Substitutions in a nanobody against an Ignavibacteria response regulator

The target, a response regulator transcription factor from Ignavibacteria, or possibly one domain of it: MRSLKILIADDYEPFRIELAEFLKSQEGFEVSAQVRDGLEAIALIPVLRPDIVLMDIGMPRLNGIEAARKIKEEFPHTKIVFVTVHEDVTYKAMAEMLHVDSYVCKSSLKQDLPKVLSEIKAGLLTNAD

The starting nanobody: QVQLVETGGGLVQAGGSLRLSCATSGFTFSRYIMGWYRQAPGKERELVASIFPDGIGNYADSVKGRFTISRDNAKNTISLEMNSLKPDDTAVYYCNIIDDSLRPGGNWGQGTQVTVSS

Computed backbone of the complex, before any changes:
């Protein structure tokens, strides 16, 4: 079973580096790219073909939400996980409305992200058949 | 100073229709995702519809197929057309920007009351 490819989209470089380092300890996953906004993410998806996009929505112009809509429309097999500081129920409702695959708060990232990634990996193995 | 003014609420019988309107000012309306929220007595405010700058709307499951959100970027307004209203739709309805960084301190309008009788 090949490693699942992850693209990280977040405008704050220290967090992107920290997240990529954390993911090195997660078996079965590899970070294929890091980008700073949703437009860069959309441009790279057809080239890199990531299985999972970890996307911040707390960027100043809500680029993560707009990017998620476009990605779900054009690349429906690409899984999207919001990774954000926001715990506002509005953002969770938007994620549900857009059928985003999961929502993880940065404050509980070490506890929650591995569970989310394992669930996505299990679902991809089941649904690929 | 963001300003939001909701209008168009009222009392209607179940199965009826209403059209809500929201006038906005104090921000660059055409750049932001906007939403309609509602709050029933004793419940938390919930998002029921959202609309992107390009006019694409999204809906909570409870209102999908019955409500239509729209926007007029030239007039800085959003609207909510509500059809097939149910008693459970009874609430105060509010509009706002989805981005919480522009909603500090609970910058909400007064809302507009929708009451659906059986």
């Amino acid at each position: 079973m090949r490693s699942l490819k992850i693209l990280i989209a977040d405008d704050y470089e220290p967090f992107r580096i920290e997240l990529a380092e954390f993911l090195k300890s997660q078996e079965g996953f590899e970070v294929s790219a890091q980008v700073r906004d949703g437009l860069e993410a959309i441009a790279l998806i057809p080239v890199l073909r990531p299985d999972i996009v970890l996307m911040d929505i707390g960027m100043p112009r809500l680029n993560g939400i707009e990017a998620a809509r476009k990605i779900k429309e054009e690349f429906p097999h690409t899984k999207i996980v919001f990774v954000t500081v926001h715990e506002d129920v509005t953002y969770k409702a938007m994620a549900e409305m857009l059928h985003v695959d999961s929502y993880v708060c940065k404050s509980s990232l070490k506890q929650d992200l591995p569970k989310v990634l394992s669930e996505i990996k299990a679902g991809l193995l089941t649904n690929a058949d | 100073q963001v300003q939001l003014v909701e209008t168009g609420g009222g009392l209607v019988q179940a199965g009826g229709s209403l059209r809500l309107s929201c006038a906005t000012s104090g921000f660059t309306f055409s750049r932001y995702i906007m939403g309609w929220y509602r709050q029933a007595p004793g419940k938390e405010r919930e998002l029921v519809a959202s609309i992107f700058p390009d006019g694409i709307g999204n809906y909570a499951d409870s209102v999908k197929g019955r409500f239509t959100i729209s926007r007029d970027n030239a007039k800085n307004t959003i609207s909510l057309e509500m059809n097939s209203l149910k008693p459970d739709d009874t609430a105060v309805y509010y509009c706002n920007i989805i981005d919480d960084s522009l909603r500090p301190g609970g910058n909400w309008g007064q809302g507009t009351q929708v009451t659906v009788s059986s």

The site is largely helical. The target's Ile65, Met94, Met97 and Leu98 offer a hydrophobic surface, while its Arg69, Asp88, Thr90 and Tyr91 supply charged and polar groups. Numbering is sequential along each chain, and residues belong to the binder unless assigned to the target. All structures and binding effects here come from computation rather than measurement.

1. Q: Can you tell me whether Ser50→Arg improves or worsens binding to the target? A: It is predicted to worsen it greatly, so the starting design remains the current lead. Ser50, in CDR2, rests against target Met94, whereas the arginine candidate has no reliable pose. A long, charged side chain probably suits this hydrophobic patch poorly.

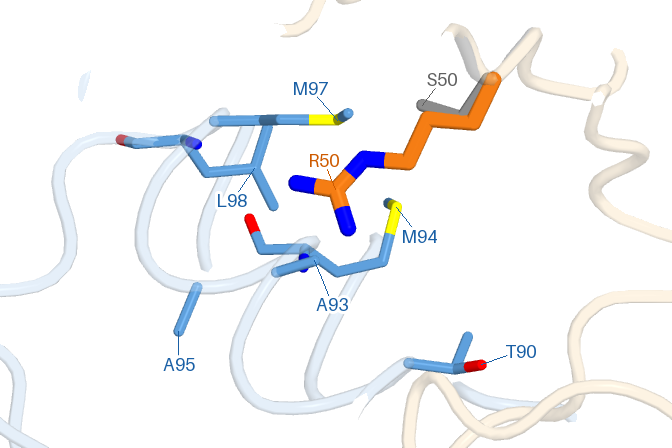
Ser50→Arg laid onto the earlier pose, with the old side chain gray, the new one orange, and target residues including Met94, Met97 and Leu98 blue. Each close-up shows one of several predicted models, with close polar atoms joined by dashes; the text goes by what most predictions agree on, which may be fewer bonds.

2. Q: In terms of binding, is Phe52→Trp/Ile56→Pro an improvement or a regression over the current lead? A: A large predicted regression. In CDR2, Phe52 contacts target Ile65, Glu66, Arg69, Met94 and Leu98, and Ile56 lies against that same arginine. The candidate cannot be placed with confidence. The larger ring may crowd the site, or proline may distort the loop, but the two effects cannot be separated.

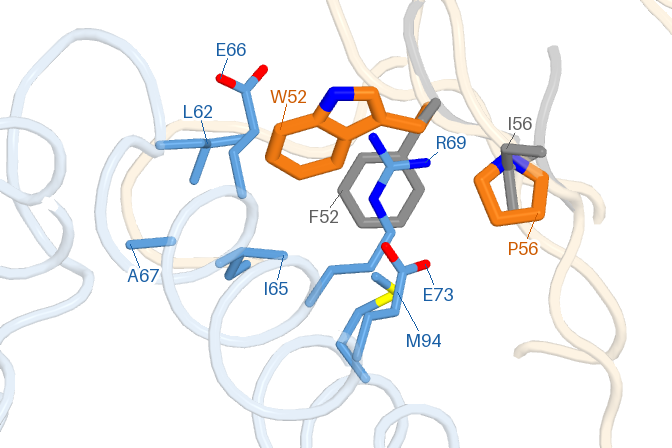
Phe52→Trp/Ile56→Pro laid onto the earlier pose, with target Ile65, Glu66, Arg69 and Met94.

3. Q: Tell me plainly whether Asp54→Lys helps or harms binding. A: It harms predicted binding severely. Asp54, in CDR2, forms a salt bridge with target Arg69, and with lysine no convincing pose emerges. Attraction has probably given way to repulsion between positive charges.

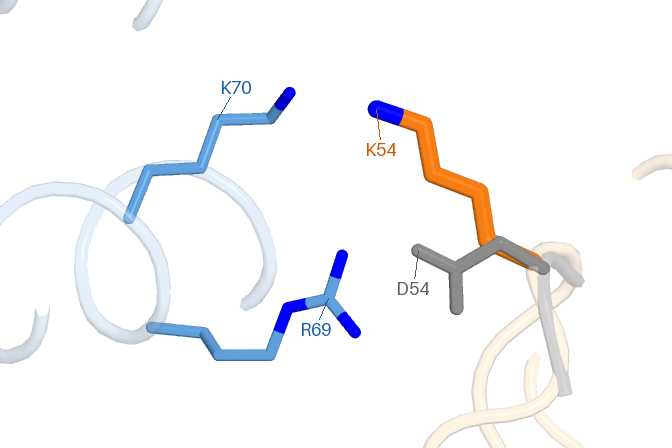
Asp54→Lys laid onto the earlier pose, with target Arg69 and Lys70.

4. Q: Does Asp99→Lys improve or worsen binding? A: It worsens computed binding sharply. Asp99, in CDR3, hydrogen-bonds to target Tyr91, while the lysine candidate's placement is uncertain. A longer side chain of opposite charge may disturb that bond or the loop's shape.

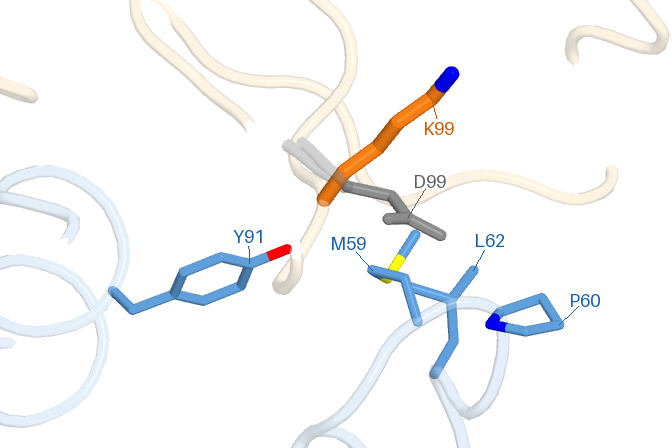
Asp99→Lys with target Met59, Pro60, Leu62 and Tyr91.

5. Q: Is Ile33→Gly an improvement or a regression? A: A large regression in modelled binding. Ile33, in CDR1, sits against target Ile65, and the glycine candidate finds no dependable pose. Removing the side chain likely sacrifices hydrophobic contact and loosens the backbone.

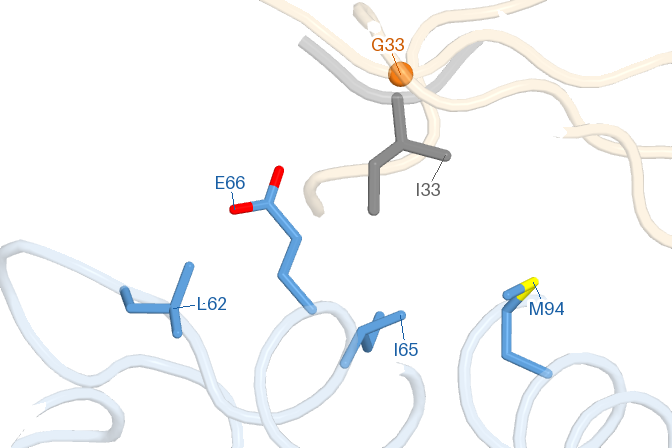
Ile33→Gly with target Leu62, Ile65, Glu66 and Met94.

6. Q: Does Asp99→Glu help or harm binding? A: It is expected to harm it. Aspartate's hydrogen bond to target Tyr91 gives way to a pose too uncertain to interpret. Glutamate keeps the charge but is one carbon longer, which suggests that charge alone is not enough here.

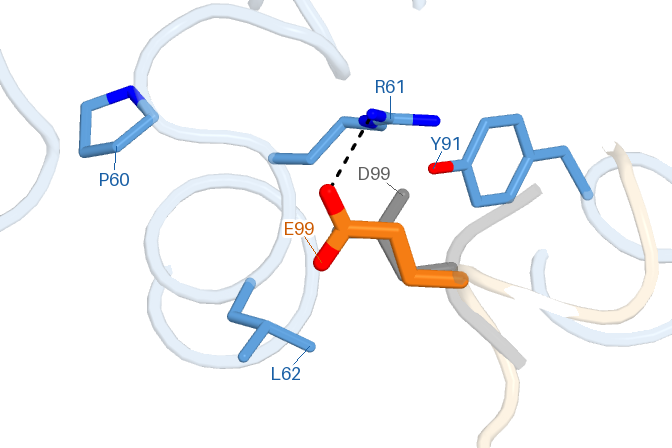
Asp99→Glu with target Pro60, Arg61, Leu62 and Tyr91.

7. Q: Can you tell me whether Ser50→Phe/Ile98→Leu improves or worsens binding? A: It improves predicted binding and becomes the current lead. Where serine meets only target Met94, Phe50 also reaches target Met97 and Leu98. In CDR3, the binder's Leu98 keeps isoleucine's contact with target Met94 but not Thr90. Leu47 and Phe52 lose target Met94, and Asn58 eases away from target Met97. An aromatic ring plausibly suits these methionines, though neither substitution can be credited alone.

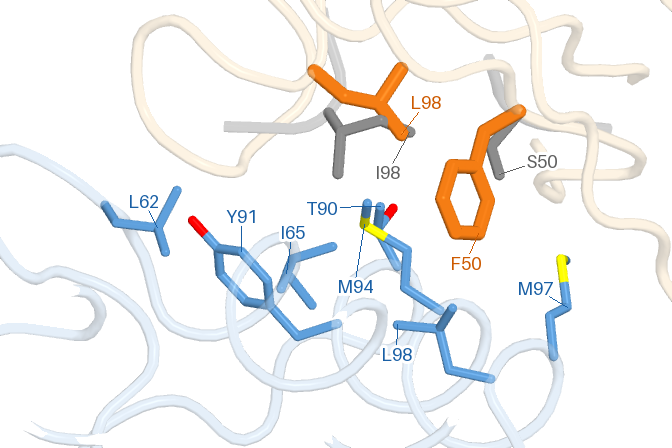
Ser50→Phe/Ile98→Leu with target Thr90, Met94, Met97 and Leu98.

8. Q: Is Asp54→Gln an improvement or a regression over the current lead? A: A steep predicted regression. Aspartate pairs with target Arg69, whereas the glutamine candidate lacks a trustworthy pose. A neutral amide apparently cannot replace the salt bridge.

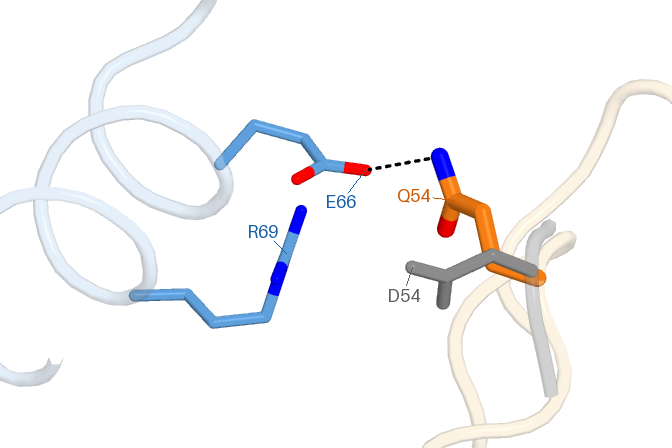
Asp54→Gln with target Glu66 and Arg69.

9. Q: Tell me plainly whether Leu102→Arg helps or harms binding. A: Neither, really, as computed, so the lead stands. Leu102, in CDR3, contacts target Ile57 and Asn63. Arginine finds no lasting partner, while the binder's Leu98 gains contact with target Thr90. The lost contacts may be dispensable, or offset by the new one.

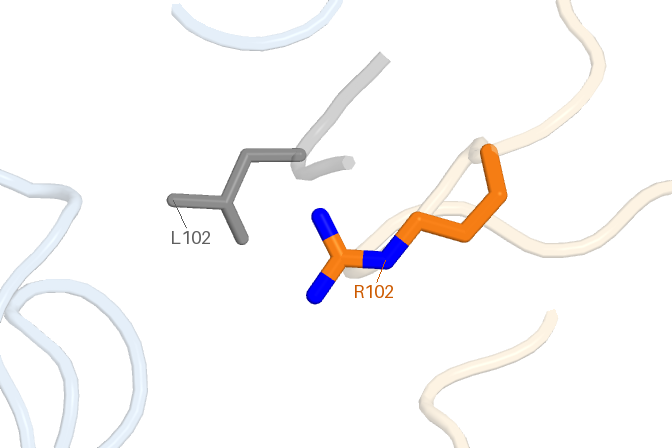
Leu102→Arg, with the old binder laid onto the new pose and no target residue near enough to draw.

10. Q: Does Tyr59→Phe/Arg103→Lys improve or worsen binding? A: It worsens modelled binding. Either ring at CDR2 position 59 only grazes target Met97. In CDR3, Arg103 brushes target His86, Asp88 and Tyr91, whereas lysine settles against the tyrosine alone. Lys64 gains a hydrogen bond to target His99. This candidate alone cannot show which substitution is responsible.

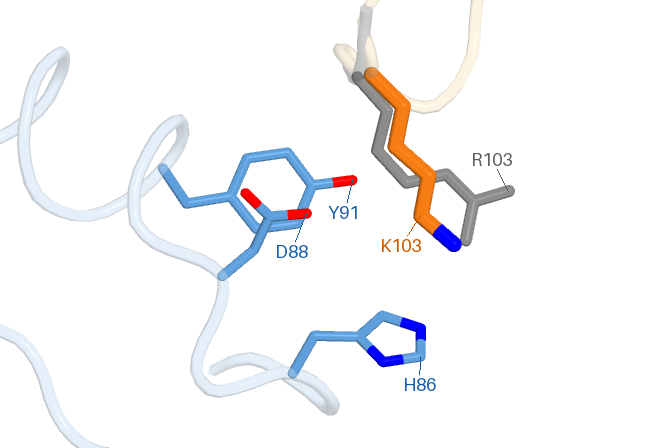
Arg103→Lys with target His86, Asp88 and Tyr91.

11. Q: In terms of binding, is Asp54→Ser an improvement or a regression? A: A large computed regression. Serine cannot form the salt bridge to target Arg69, and the pose becomes doubtful. Lysine, glutamine and serine differ in size but all lack the negative charge, making its loss the likely common cause.

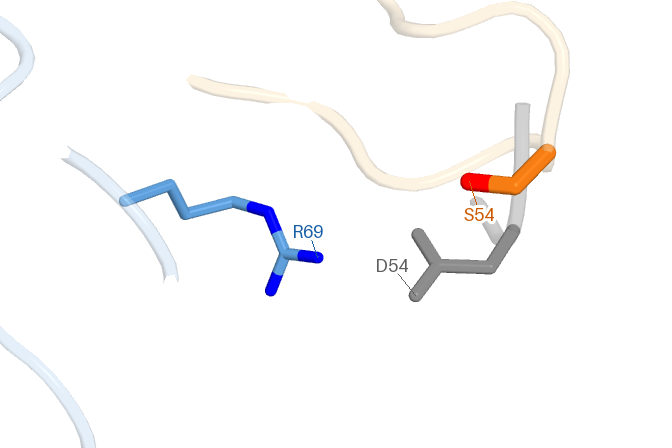
Asp54→Ser with target Arg69.

12. Q: Does Asp99→Ser help or harm binding? A: It is predicted to harm it. In the current lead Asp99 has no persistent target contact, and serine merely skims target Asn63, so contacts do not explain the loss. Since lysine and glutamate also fare poorly, aspartate may help shape CDR3.

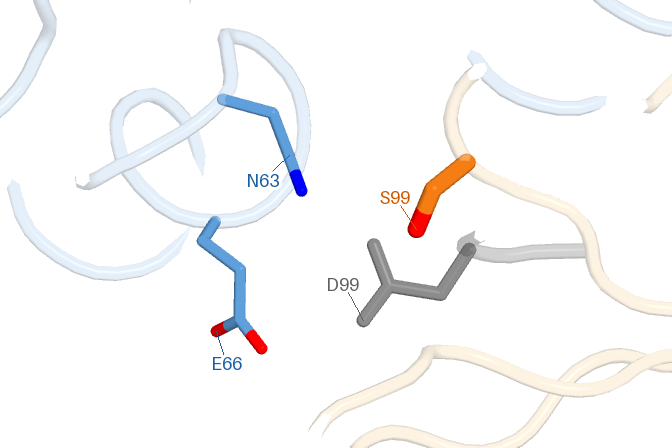
Asp99→Ser with target Asn63 and Glu66.

13. Q: Can you tell me whether Phe52→Tyr improves or worsens binding? A: It worsens predicted binding. Tyrosine still contacts target Ile65, Glu66 and Arg69 and adds a hydrogen bond to that isoleucine's backbone, but loses target Leu98. Framework Leu47 gains target Thr90 and Met94, while the binder's Leu98 loses that methionine. Accommodating the hydroxyl may cost more than its bond repays.

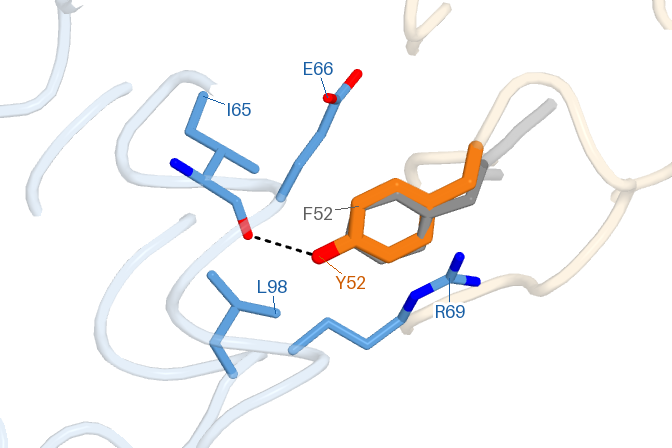
Phe52→Tyr with target Ile65, Glu66, Arg69 and Leu98.

14. Q: Is Arg103→Lys alone an improvement or a regression? A: A predicted regression. Light contacts with target His86, Asp88 and Tyr91 again narrow to a firmer one with the tyrosine. The charge is unchanged, so arginine's reach or broad guanidinium group may matter. This substitution could account for the loss in candidate 10.

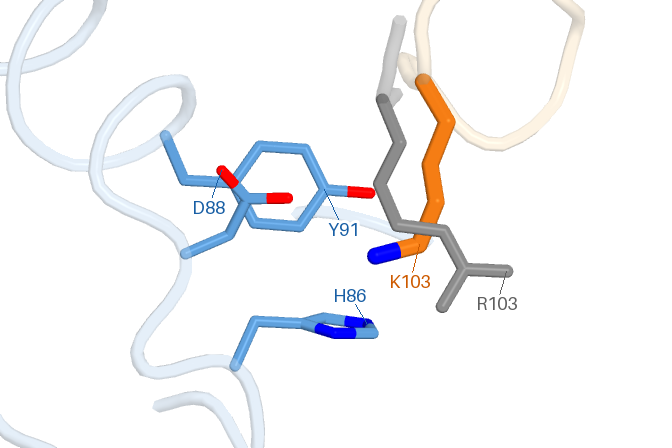
Arg103→Lys with target His86, Asp88 and Tyr91.

15. Q: Tell me plainly whether Tyr59→Ile/Arg103→Lys helps or harms binding. A: It harms computed binding greatly. Position 59 still just brushes target Met97, and lysine keeps only a faint contact with target Tyr91. The loss exceeds that of Arg103→Lys alone, implicating isoleucine in this pairing, though its own contacts do not show why.

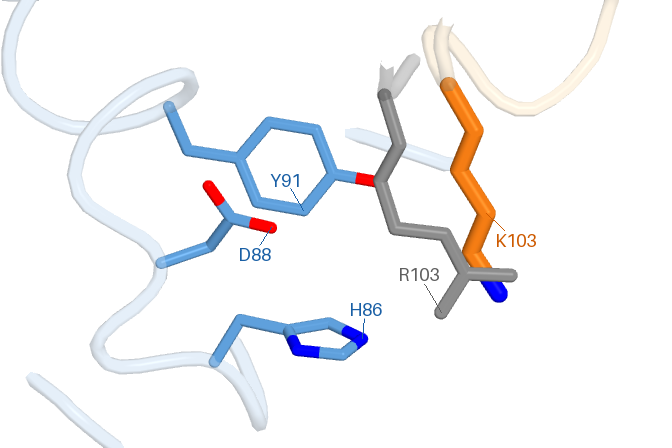
Arg103→Lys with target His86, Asp88 and Tyr91.

16. Q: Does Tyr59→Leu improve or worsen binding? A: Neither; it looks neutral in the prediction and is not carried forward. Leucine, like tyrosine, makes only glancing contact with target Met97, so an aromatic ring seems unnecessary here.

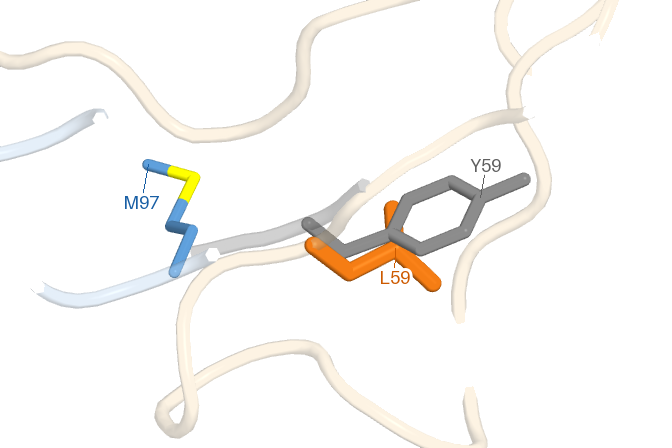
Tyr59→Leu with target Met97.

17. Q: Is Asn58→Leu an improvement or a regression over the current lead? A: A predicted improvement, and it takes over as lead. Asn58, in CDR2, hardly reaches target Met97 and Leu98. Leucine nestles against both, although Phe50 loses contact with the latter. A hydrocarbon side chain probably matches this nonpolar surface better than an amide does.

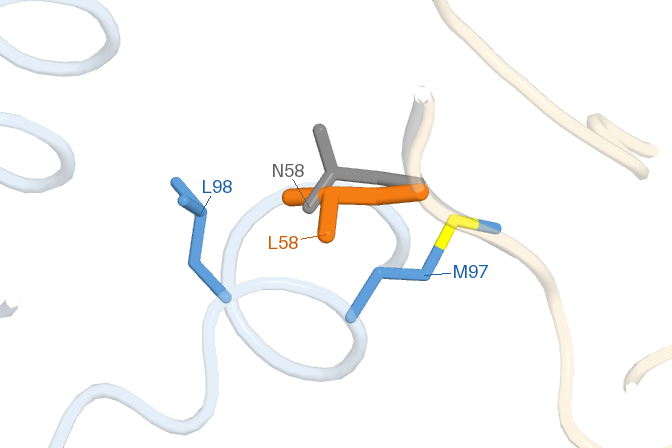
Asn58→Leu with target Met97 and Leu98.

18. Q: Does Asp100→Val help or harm binding? A: It helps modelled binding and is kept. Asp100, in CDR3, only skims target Gly58 and Tyr91 in the current lead, whereas valine fits against target Asn63, Ile65 and Tyr91. It likely extends the hydrophobic contact while avoiding the cost of burying a charge.

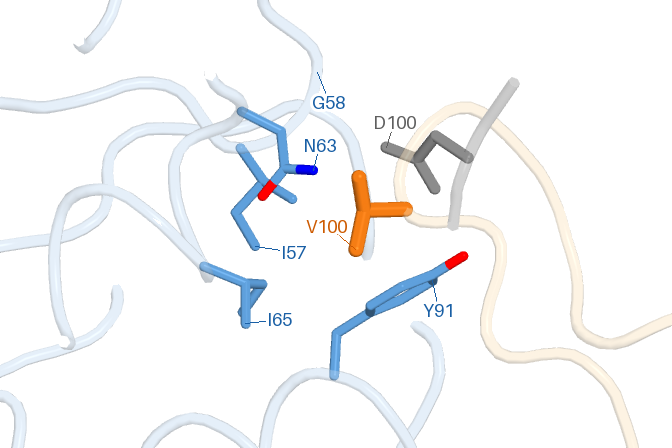
Asp100→Val with target Gly58, Asn63, Ile65 and Tyr91.

The best design overall carries Ser50→Phe/Asn58→Leu/Ile98→Leu/Asp100→Val: QVQLVETGGGLVQAGGSLRLSCATSGFTFSRYIMGWYRQAPGKERELVAFIFPDGIGLYADSVKGRFTISRDNAKNTISLEMNSLKPDDTAVYYCNILDVSLRPGGNWGQGTQVTVSS

It is predicted to bind far better than the starting nanobody, with moderate confidence in the modelled interface.

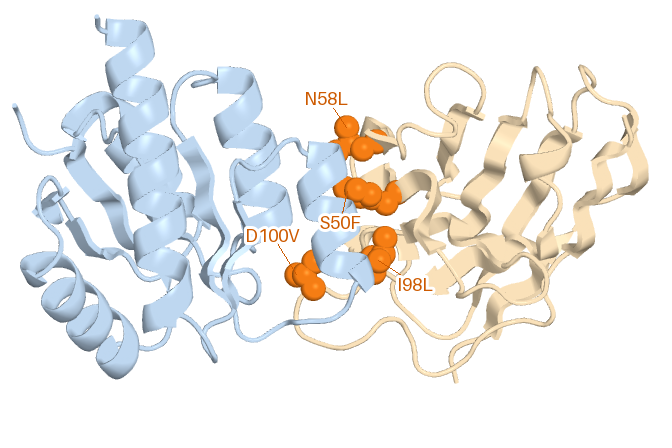
The whole final complex, with the target pale blue, the binder pale orange, and side chains that differ from the start as orange spheres.

For this target, the predictions favor broad hydrophobic coverage. Phe50 and Leu58 cover target Met97 and Leu98, Leu47 meets target Ala93 and Met97, and Phe50 and the binder's Leu98 share target Met94, though the substitutions at 50 and 98 are tested only together. Ile33, Phe52 and Val100 gather around target Ile65. Among charged side chains, the predictions favor aspartate at 54 to pair with target Arg69, aspartate at 99 and arginine at 103. Position 59 tolerates leucine, and 102 tolerates arginine.

They disfavor removing the negative charge at 54, putting arginine at 50 and stripping the side chain from 33. Even conservative changes such as Phe52→Tyr, Asp99→Glu and Arg103→Lys weaken predicted binding. The clearest predicted gains come from replacing a polar side chain that scarcely reaches a hydrophobic surface with a nonpolar one that sits against it.